# Tuning a nanobody against the copper chaperone PCu(A)C

The target is the copper chaperone PCu(A)C from Oxalobacteraceae.

Target sequence: MSLRSVSLFFCALAISVSAHAHEYTVGALHIGHPHARATVPGQPSGGAFLSIENTGKDADKLISVSTPAAKSAEIHTMSMDGNVMKMREVGEIALAPAATVDMKPGNGYHIMLIGLTQPLKAGDKFPLTLTFQKAGKIEVSVSVTDMSGKSPEAMHQH

Starting nanobody, numbered sequentially rather than by an antibody scheme: DVQLVESGGGSVQAGGSLRLSCAASGKTISDYIMGWFRQAPGKEREGVAAGFDIIAGTYYADSVKGRFTVSLDNAENTVYLQMNSLKPEDTALYYCAAVSPLKFKEFTEGNFQYWGQGTQVTVSS

Modelled complex:
Amino acid sequence: MSLRSVSLFFCALAISVSAHAHEYTVGALHIGHPHARATVPGQPSGGAFLSIENTGKDADKLISVSTPAAKSAEIHTMSMDGNVMKMREVGEIALAPAATVDMKPGNGYHIMLIGLTQPLKAGDKFPLTLTFQKAGKIEVSVSVTDMSGKSPEAMHQH
Amino acid sequence: DVQLVESGGGSVQAGGSLRLSCAASGKTISDYIMGWFRQAPGKEREGVAAGFDIIAGTYYADSVKGRFTVSLDNAENTVYLQMNSLKPEDTALYYCAAVSPLKFKEFTEGNFQYWGQGTQVTVSS
């Protein structure tokens, strides 16, 4: 269903106001701003980002991610161990009460999209399913954004 | 296989600048972690800076942070290292290297799969 068609049929829950930033709720978990960077032709992998806030009193965990936009999806983290940068797949993300996990382009957590089925073009959307240990599954719509800022520290600086 | 060729090395006085280039062929740089390493005489090869375009990630060694900038140009399939405020201790053979993000674990020499031949940077006091 096109975004325009969805806007024509929505009249309740404010989610029918399709111009809003995509926000999602499952149980006490609030998921915000699911987005991905556009890819260049022939690029086999992509990156996706979102935020998760646990507003509840119980801990939860993000235990898997999946999408038809790629052959597989993995949760990765980048961190410094002393003076050495490391990246690894994590099996889960803990969501303590009142915690916020914020995946942004750059260092930190991100979702690696492995074996893209088609290029990710700016303005496109694709589904991503998040599976939480307690809250269960939710499907979010990932918005593909421009590749501007190829090196965030270096862009437009001298 | 991706092939890497560095250029832009040379001699400068302390405080000067150089821009290194790493032209890639065979594969696109967009699906790799691209790294710059350097080896001074009598020292081990050390990581200097890295770029990972998929997540817009960058890394810099503490000794170069604020002076060096890595950037990736997907249209030219080229990685750059802008080196400003150069010091004599930056004198080294500089290497471009690449690794698949799926194989990357840490920014050390042993984790990188593909290497250029190196370009010499000499900084005189």
């Amino acid at each position: 269903m096109s975004l325009r068609s969805v806007s024509l049929f929505f009249c309740a829950l404010a989610i029918s106001v399709s111009a809003h930033a995509h926000e999602y709720t499952v149980g006490a978990l609030h998921i915000g701003h699911p987005h991905a960077r556009a890819t260049v032709p022939g690029q086999p992998s992509g990156g996706a980002f979102l935020s998760i806030e646990n507003t509840g009193k119980d801990a939860d965990k993000l235990i898997s991610v999946s999408t038809p936009a790629a052959k597989s999806a993995e949760i990765h983290t980048m961190s410094m161990d002393g003076n050495v940068m490391k990246m690894r797949e994590v099996g889960e993300i803990a969501l303590a009460p009142a915690a916020t996990v914020d995946m942004k382009p750059g260092n930190g957590y991100h979702i690696m999209l492995i074996g893209l089925t088609q290029p990710l073009k700016a303005g496109d959307k694709f589904p991503l399913t998040l599976t939480f240990q307690k809250a269960g599954k939710i499907e979010v719509s990932v918005s593909v954004t421009d590749m501007s800022g190829k090196s965030p520290e270096a862009m437009h600086q001298h | 296989d991706v092939q890497l060729v560095e250029s832009g090395g040379g001699s400068v006085q302390a405080g000067g600048s150089l821009r290194l280039s790493c032209a890639a062929s065979g594969k696109t740089i967009s699906d790799y972690i691209m790294g710059w390493f350097r080896q001074a005489p009598g020292k081990e090869r050390e990581g200097v800076a890295a770029g990972f375009d998929i997540i817009a990630g960058t890394y810099y060694a503490d000794s170069v942070k604020g002076r060096f900038t890595v950037s990736l140009d997907n249209a030219e399939n080229t990685v750059y290292l802008q080196m400003n405020s150069l010091k004599p201790e930056d004198t080294a053979l500089y290497y471009c290297a690449a690794v698949s993000p799926l194989k990357f674990k840490e920014f050390t020499e042993g984790n990188f799969q593909y290497w250029g031949q190196g370009t010499q940077v000499t900084v005189s006091s």

Every structure and outcome here is a computer prediction, not a laboratory measurement.

## Mutant 1: I55T + E106V + F107Y

In the starting design, our first reference, I55 of CDR2 nestles against target F49, M78 and H110 and forms a backbone hydrogen bond with target G106. In CDR3, E106 rests on target K86, while F107 meets target M85 through both packing and backbone pairing.

The mutant is predicted to impair binding severely. No reliable bound arrangement emerges, and with both loops altered, no single substitution can be blamed.

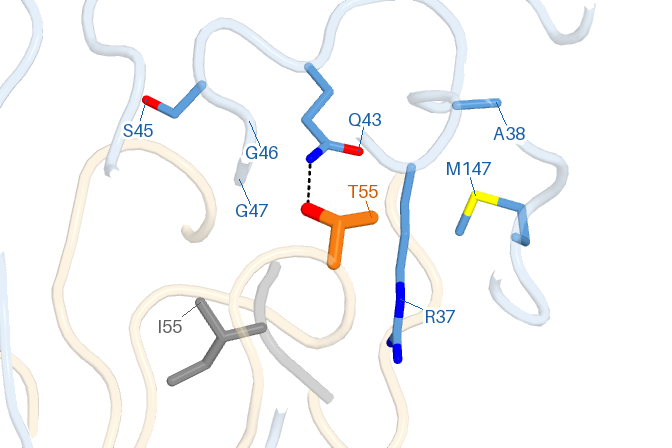
I55T near target R37, S45 and G46, with the old side chain gray, the new one orange and target residues blue. Here and below, any dashes link polar atoms that lie close in one sampled model; the text follows the consensus of the predictions, so the two can differ.

## Mutant 2: I55L + T58D + T108D

Alongside the well-packed I55, this changes T58, which grazes target N107, and T108, which grazes target V84.

Predicted binding is far weaker, again without a trustworthy placement. Leucine keeps the hydrophobicity but branches differently, and the aspartates add negative charge at the interface's edge. Either could be responsible.

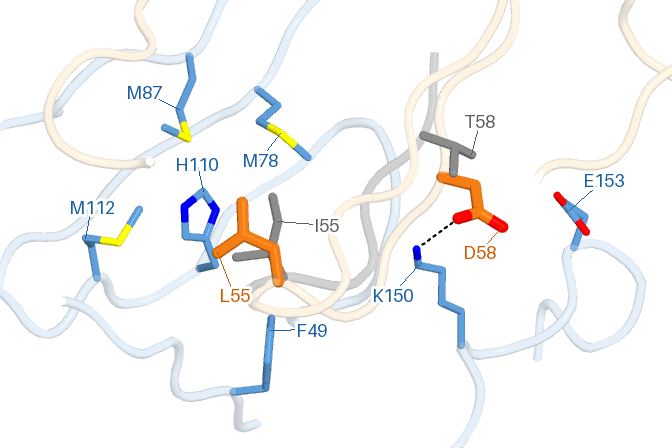
I55L and T58D with target F49, M78, M87 and H110.

## Mutant 3: A50I + E106I + F107I

Binder A50 only brushes target M85, while E106 and F107 lie along target K86 and M85.

These isoleucines are predicted to impair binding heavily, leaving the nanobody's position uncertain. Crowding at position 50, the lost charge or the lost aromatic ring might each contribute.

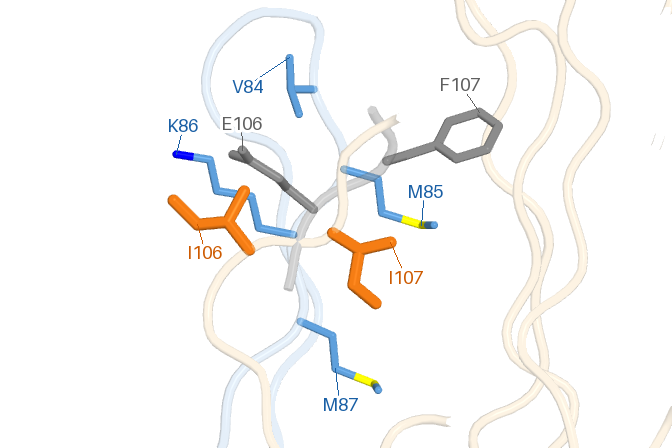
E106I and F107I, overlaid on the reference pose, beside target V84 through M87.

## Mutant 4: G57A + K105R

G57 in CDR2 lightly touches target G106 and N107. K105 in CDR3 pairs its backbone with that of target M87.

Together the substitutions are predicted to improve binding, and this becomes the reference. R105 keeps the same backbone bond, while A57 now sits against target M78 and G106. Its methyl group plausibly fills a small gap beside the methionine.

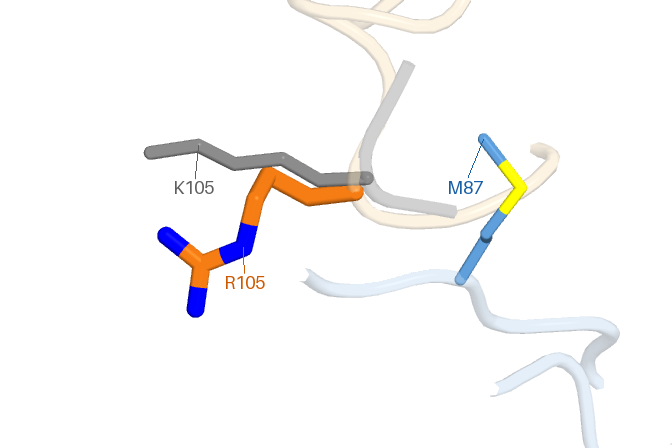
K105R beside target M87.

## Mutant 5: F104R + F107Y

Both CDR3 phenylalanines lie on a methionine-rich target strand, F104 against M85 and M87, and F107 against M85.

The pair is predicted to impair binding sharply. R104 only skims target M87 and R88, although Y107 keeps its backbone bond and also reaches target M87. The nanobody shifts, and Y59 loses its hydrogen bond to the target N83 backbone. Charged arginine probably covers methionines poorly, but the tyrosine may share the blame.

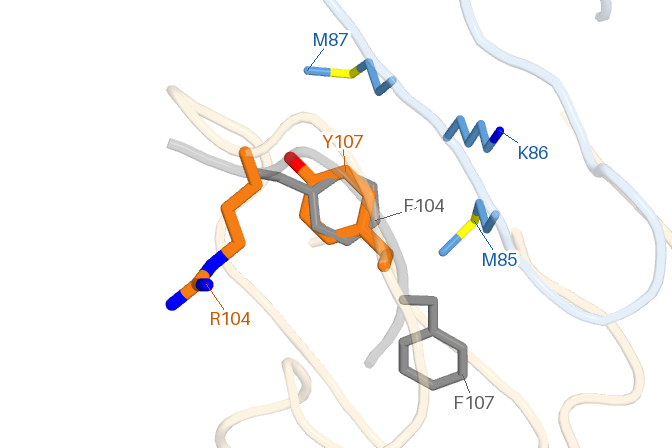
F104R and F107Y with target M85, K86 and M87.

## Mutant 6: T28V

T28, in CDR1, has no consistent contact with the target.

Valine is predicted to improve binding and joins the reference. V28 leans on target Q43, and its neighbors gain hydrogen bonds: S30 to target Q43, and D31 to the side chain and backbone of target S45. Exchanging a hydroxyl for a methyl seems to seat CDR1 more closely along this stretch.

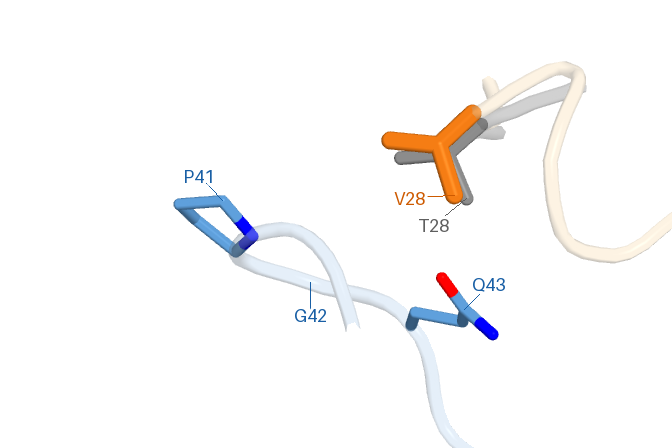
T28V beside target P41, G42 and Q43.

## Mutant 7: I54A + P101I

I54 in CDR2 covers target S45, G46 and M112, and its backbone hydrogen-bonds to target R37. P101 in CDR3 also touches target M112.

A large loss of binding is predicted. A54 keeps target G46 and pairs with the G47 backbone, while I101 merely grazes target S45. The pose moves, and the hydrogen bonds of S30 and D31 disappear. Neither new residue reaches target M112, which may explain the loss.

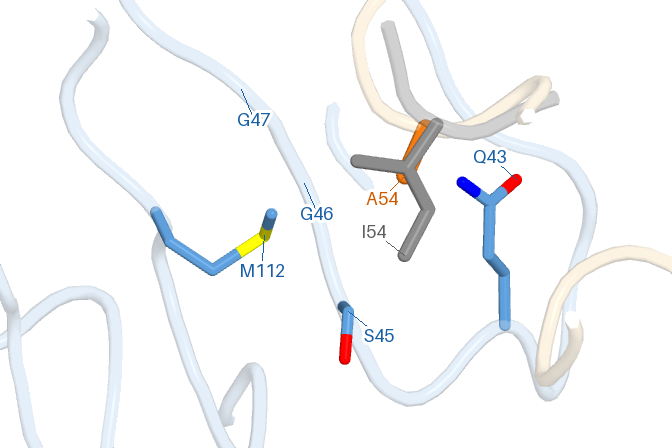
I54A with target S45, G46, G47 and M112.

## Mutant 8: I54A

Now I54 changes alone, with P101 left against target M112.

This too is predicted to impair binding greatly, so P101I is not needed for the damage. A54 again gains a backbone bond to target G47 but gives up target R37, S45 and M112. Glycines leave a shallow surface that isoleucine can fill and alanine apparently cannot.

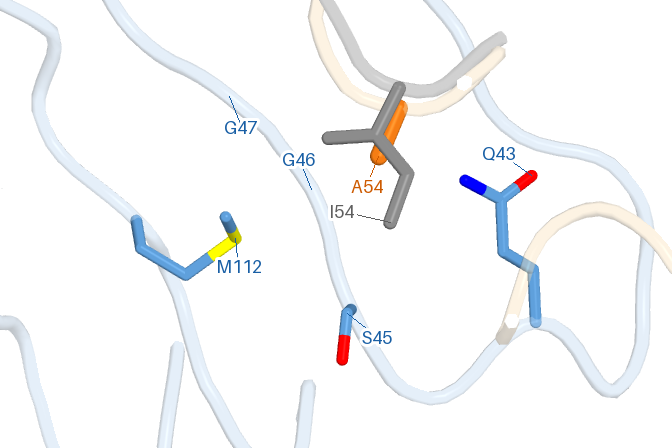
I54A alone, near target Q43, S45, G46 and M112.

## Mutant 9: S30A + M34I + D53A

S30 hydrogen-bonds to target Q43, and M34 makes no lasting target contact. D53 engages target R37 through both a salt bridge and a backbone hydrogen bond.

The trio is predicted to improve binding, and all three enter the reference. A53 keeps the backbone bond without the salt bridge, A30 just brushes target Q43, and I34 stays out of contact. V28 extends onto target G42. The contacts do not clearly explain the gain, though exposed polar pairings often contribute little because water competes for them.

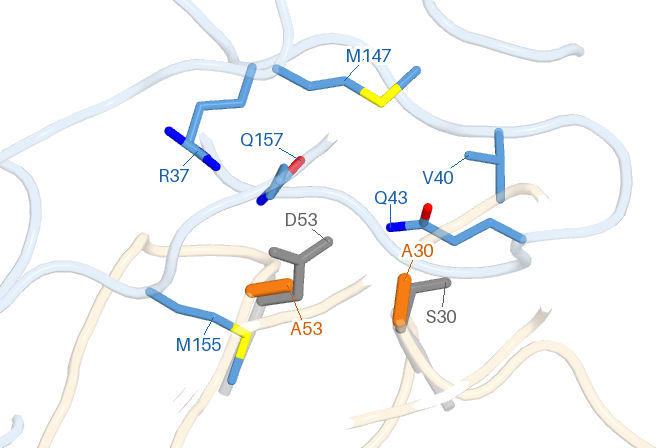
D53A and S30A with target R37, V40 and Q43.

## Mutant 10: D31K + F107Y

D31 lies against target Q43 and P44 and hydrogen-bonds to target S45. F107 holds target M85.

Here the prediction is a steep drop in binding. K31 retains only target P44, while Y107 again touches target M85 and M87. As the pose shifts, V28 leaves its target loop and A53 loses target R37. Lysine cannot accept hydrogen bonds as aspartate does, a plausible cause, though the tyrosine remains a suspect.

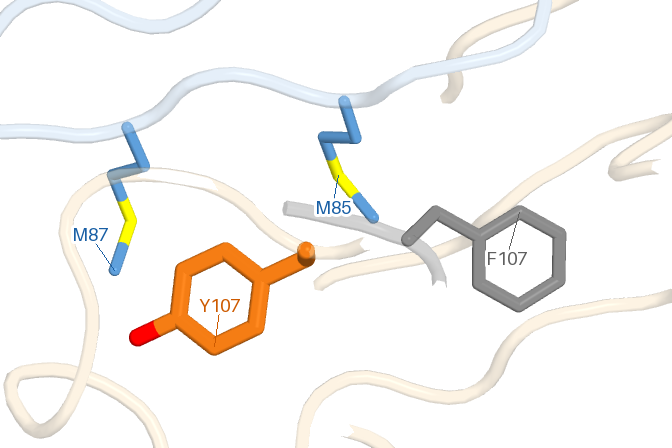
F107Y against target M85 and M87.

## Mutant 11: R105K

This restores the original lysine where R105 pairs with the target M87 backbone.

Predicted binding is essentially unchanged, and the reference keeps arginine. The bond survives, as expected for a main-chain interaction. That suggests G57A supplied the gain in mutant 4.

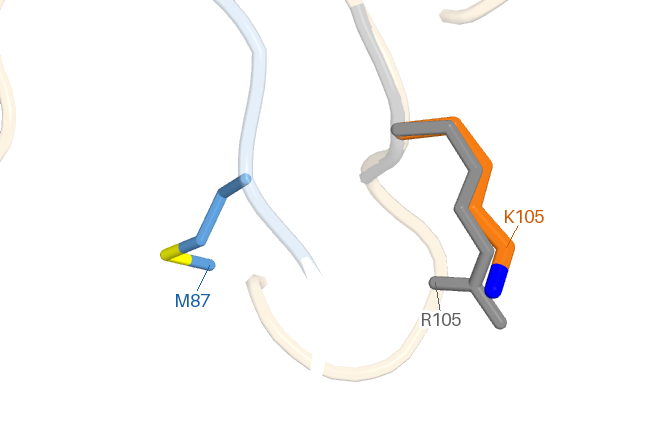
R105K next to target M87.

## Mutant 12: V28Y + A53Q + I55F

V28 touches target G42 and Q43, A53 bonds to target R37, and I55 occupies the patch around target F49, M78 and H110.

Enlarging all three is predicted to impair binding badly. Y28 moves to target V40 and P41, Q53 loses the backbone bond, and F55 turns toward target M87 and M112, keeping H110 but abandoning F49, M78 and G106. D31 also loses its bonds to target S45. The extra bulk probably spoils a close fit, though the culprit is unresolved.

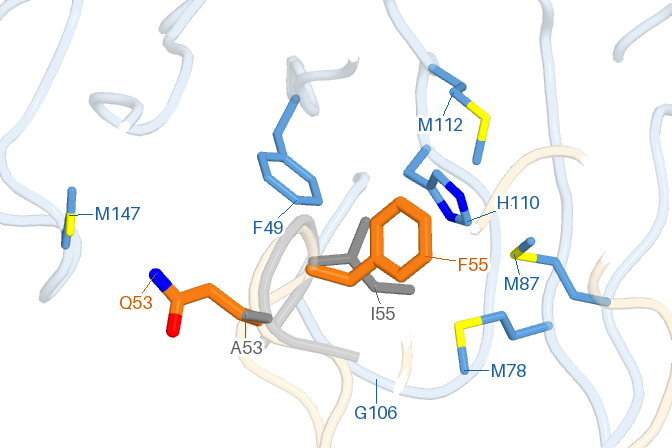
I55F and A53Q with target F49, M78, H110, M112 and M147.

## Mutant 13: A30P + L102Y

A30 sits lightly against target Q43, and L102 in CDR3 rests on target I114.

The combination is predicted to impair binding. Yet P30 reaches target V40, and Y102 keeps target I114 while adding M112 and a hydrogen bond to S45. These richer contacts do not explain the result, although proline might strain CDR1.

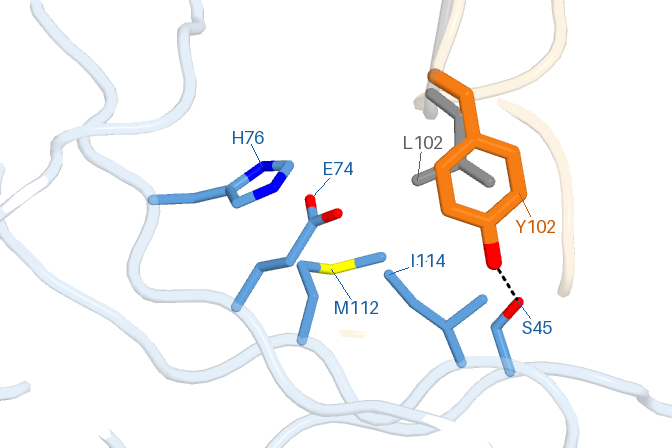
L102Y among target S45, H76, M112 and I114.

## Mutant 14: F104L

In the reference, F104 spreads across target M85, K86 and M87.

Leucine is predicted to impair binding. It makes only glancing contact with target M87. Hydrophobicity alone seems insufficient: a broad ring, well suited to methionine sulfur, spans a surface that neither leucine nor the earlier arginine covers.

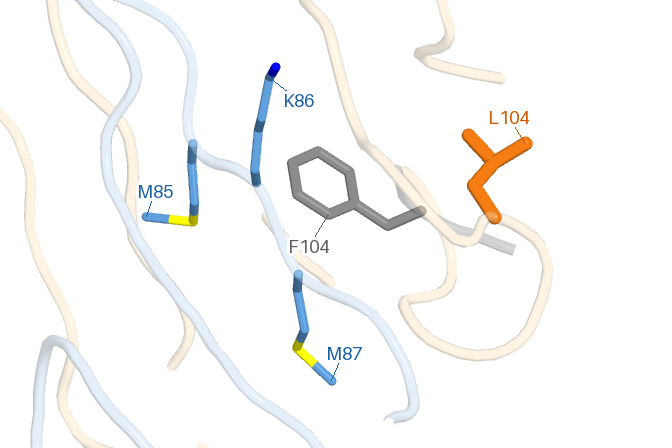
F104L over target M85, K86 and M87.

## Mutant 15: I33V + I34M + A56G

I33 grazes target M85 and M87, I34 has no regular target contact, and A56 brushes target R37, P105 and G106.

Binding is predicted to stay about level, so the reference stands. V33 and M34 make no persistent contacts. The target's C-terminal tail draws in, with binder G56, L72 and N74 meeting target M155, Q157 and H158, respectively. Meanwhile V28 loses target Q43, I54 loses R37 and I55 loses M78. Gains and losses may simply cancel.

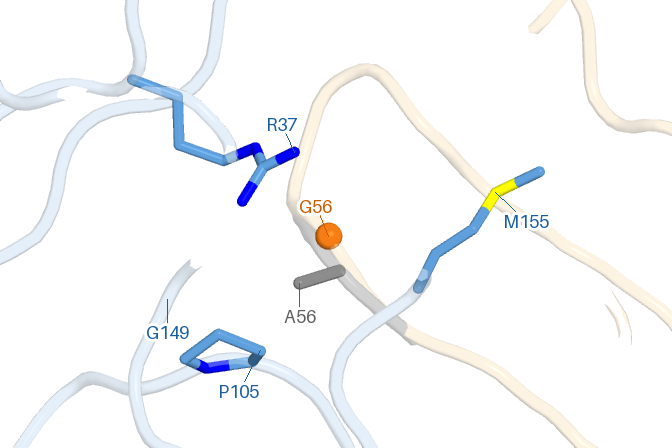
A56G with target R37, P105 and M155.

## Mutant 16: Y59H

Y59 in CDR2 lies against target M80 and M85 and hydrogen-bonds to the target N83 backbone.

Histidine makes little predicted difference to binding, and the reference keeps tyrosine. H59 reproduces all these contacts, presumably because it also combines a flat ring with a hydrogen-bond donor.

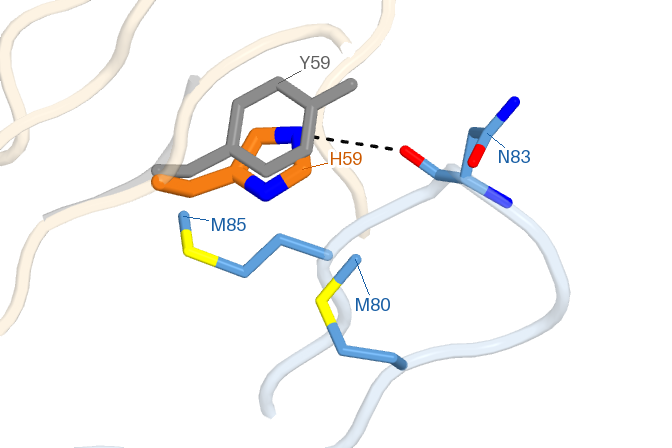
Y59H with target M80, N83 and M85.

## Mutant 17: D31S + F107I

D31 ties CDR1 to target Q43, P44 and S45, while F107 ties CDR3 to target M85.

The pair is predicted to impair binding markedly. S31 keeps only target P44, and I107 retains the backbone bond to target M85 but not the packing. Y59 also loses its bond to target N83. Both loops appear to loosen, and their contributions cannot be separated.

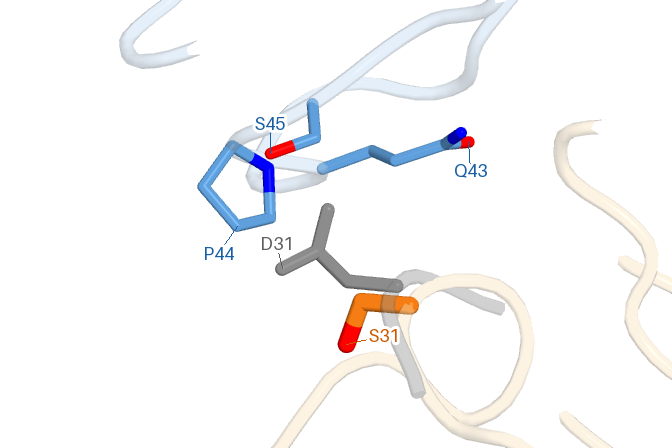
D31S beside target Q43, P44 and S45.

## What this target wants

The best design is mutant 9, carrying T28V + S30A + M34I + D53A + G57A + K105R. It is predicted to bind far better than the start, with a confidently modelled interface.

Final sequence: DVQLVESGGGSVQAGGSLRLSCAASGKVIADYIIGWFRQAPGKEREGVAAGFAIIAATYYADSVKGRFTVSLDNAENTVYLQMNSLKPEDTALYYCAAVSPLKFREFTEGNFQYWGQGTQVTVSS

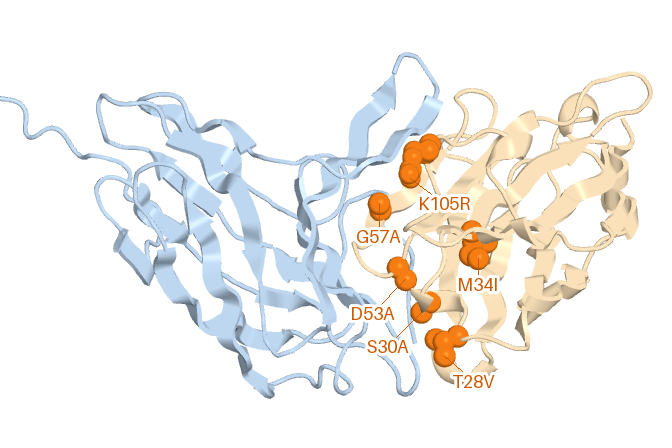
The final complex, with the target pale blue, the binder pale orange and side chains that differ from the start as orange spheres.

The predictions favor closely fitted hydrophobic side chains over the target's methionine-rich strands. The clearest cases are isoleucine at binder position 54, covering target S45, G46 and M112, and phenylalanine at 104, spanning target M85 to M87. Binder position 59 accepts tyrosine or histidine, while 105 works through its backbone and takes lysine or arginine.

At the edges, the predictions favor modest nonpolar residues: valine at binder position 28 and probably alanine at 57. The salt bridge to target R37 appears dispensable, with binder A53 keeping the backbone bond.

Binder D31, I55 and F107 look worth preserving, for hydrogen bonding to target S45, filling the target F49 patch and covering target M85, respectively. Every mutant altering them fares far worse in prediction, though none is changed alone. Avoid shrinking the central hydrophobic residues or enlarging several snug positions at once, and do not assume that extra contacts mean stronger predicted binding.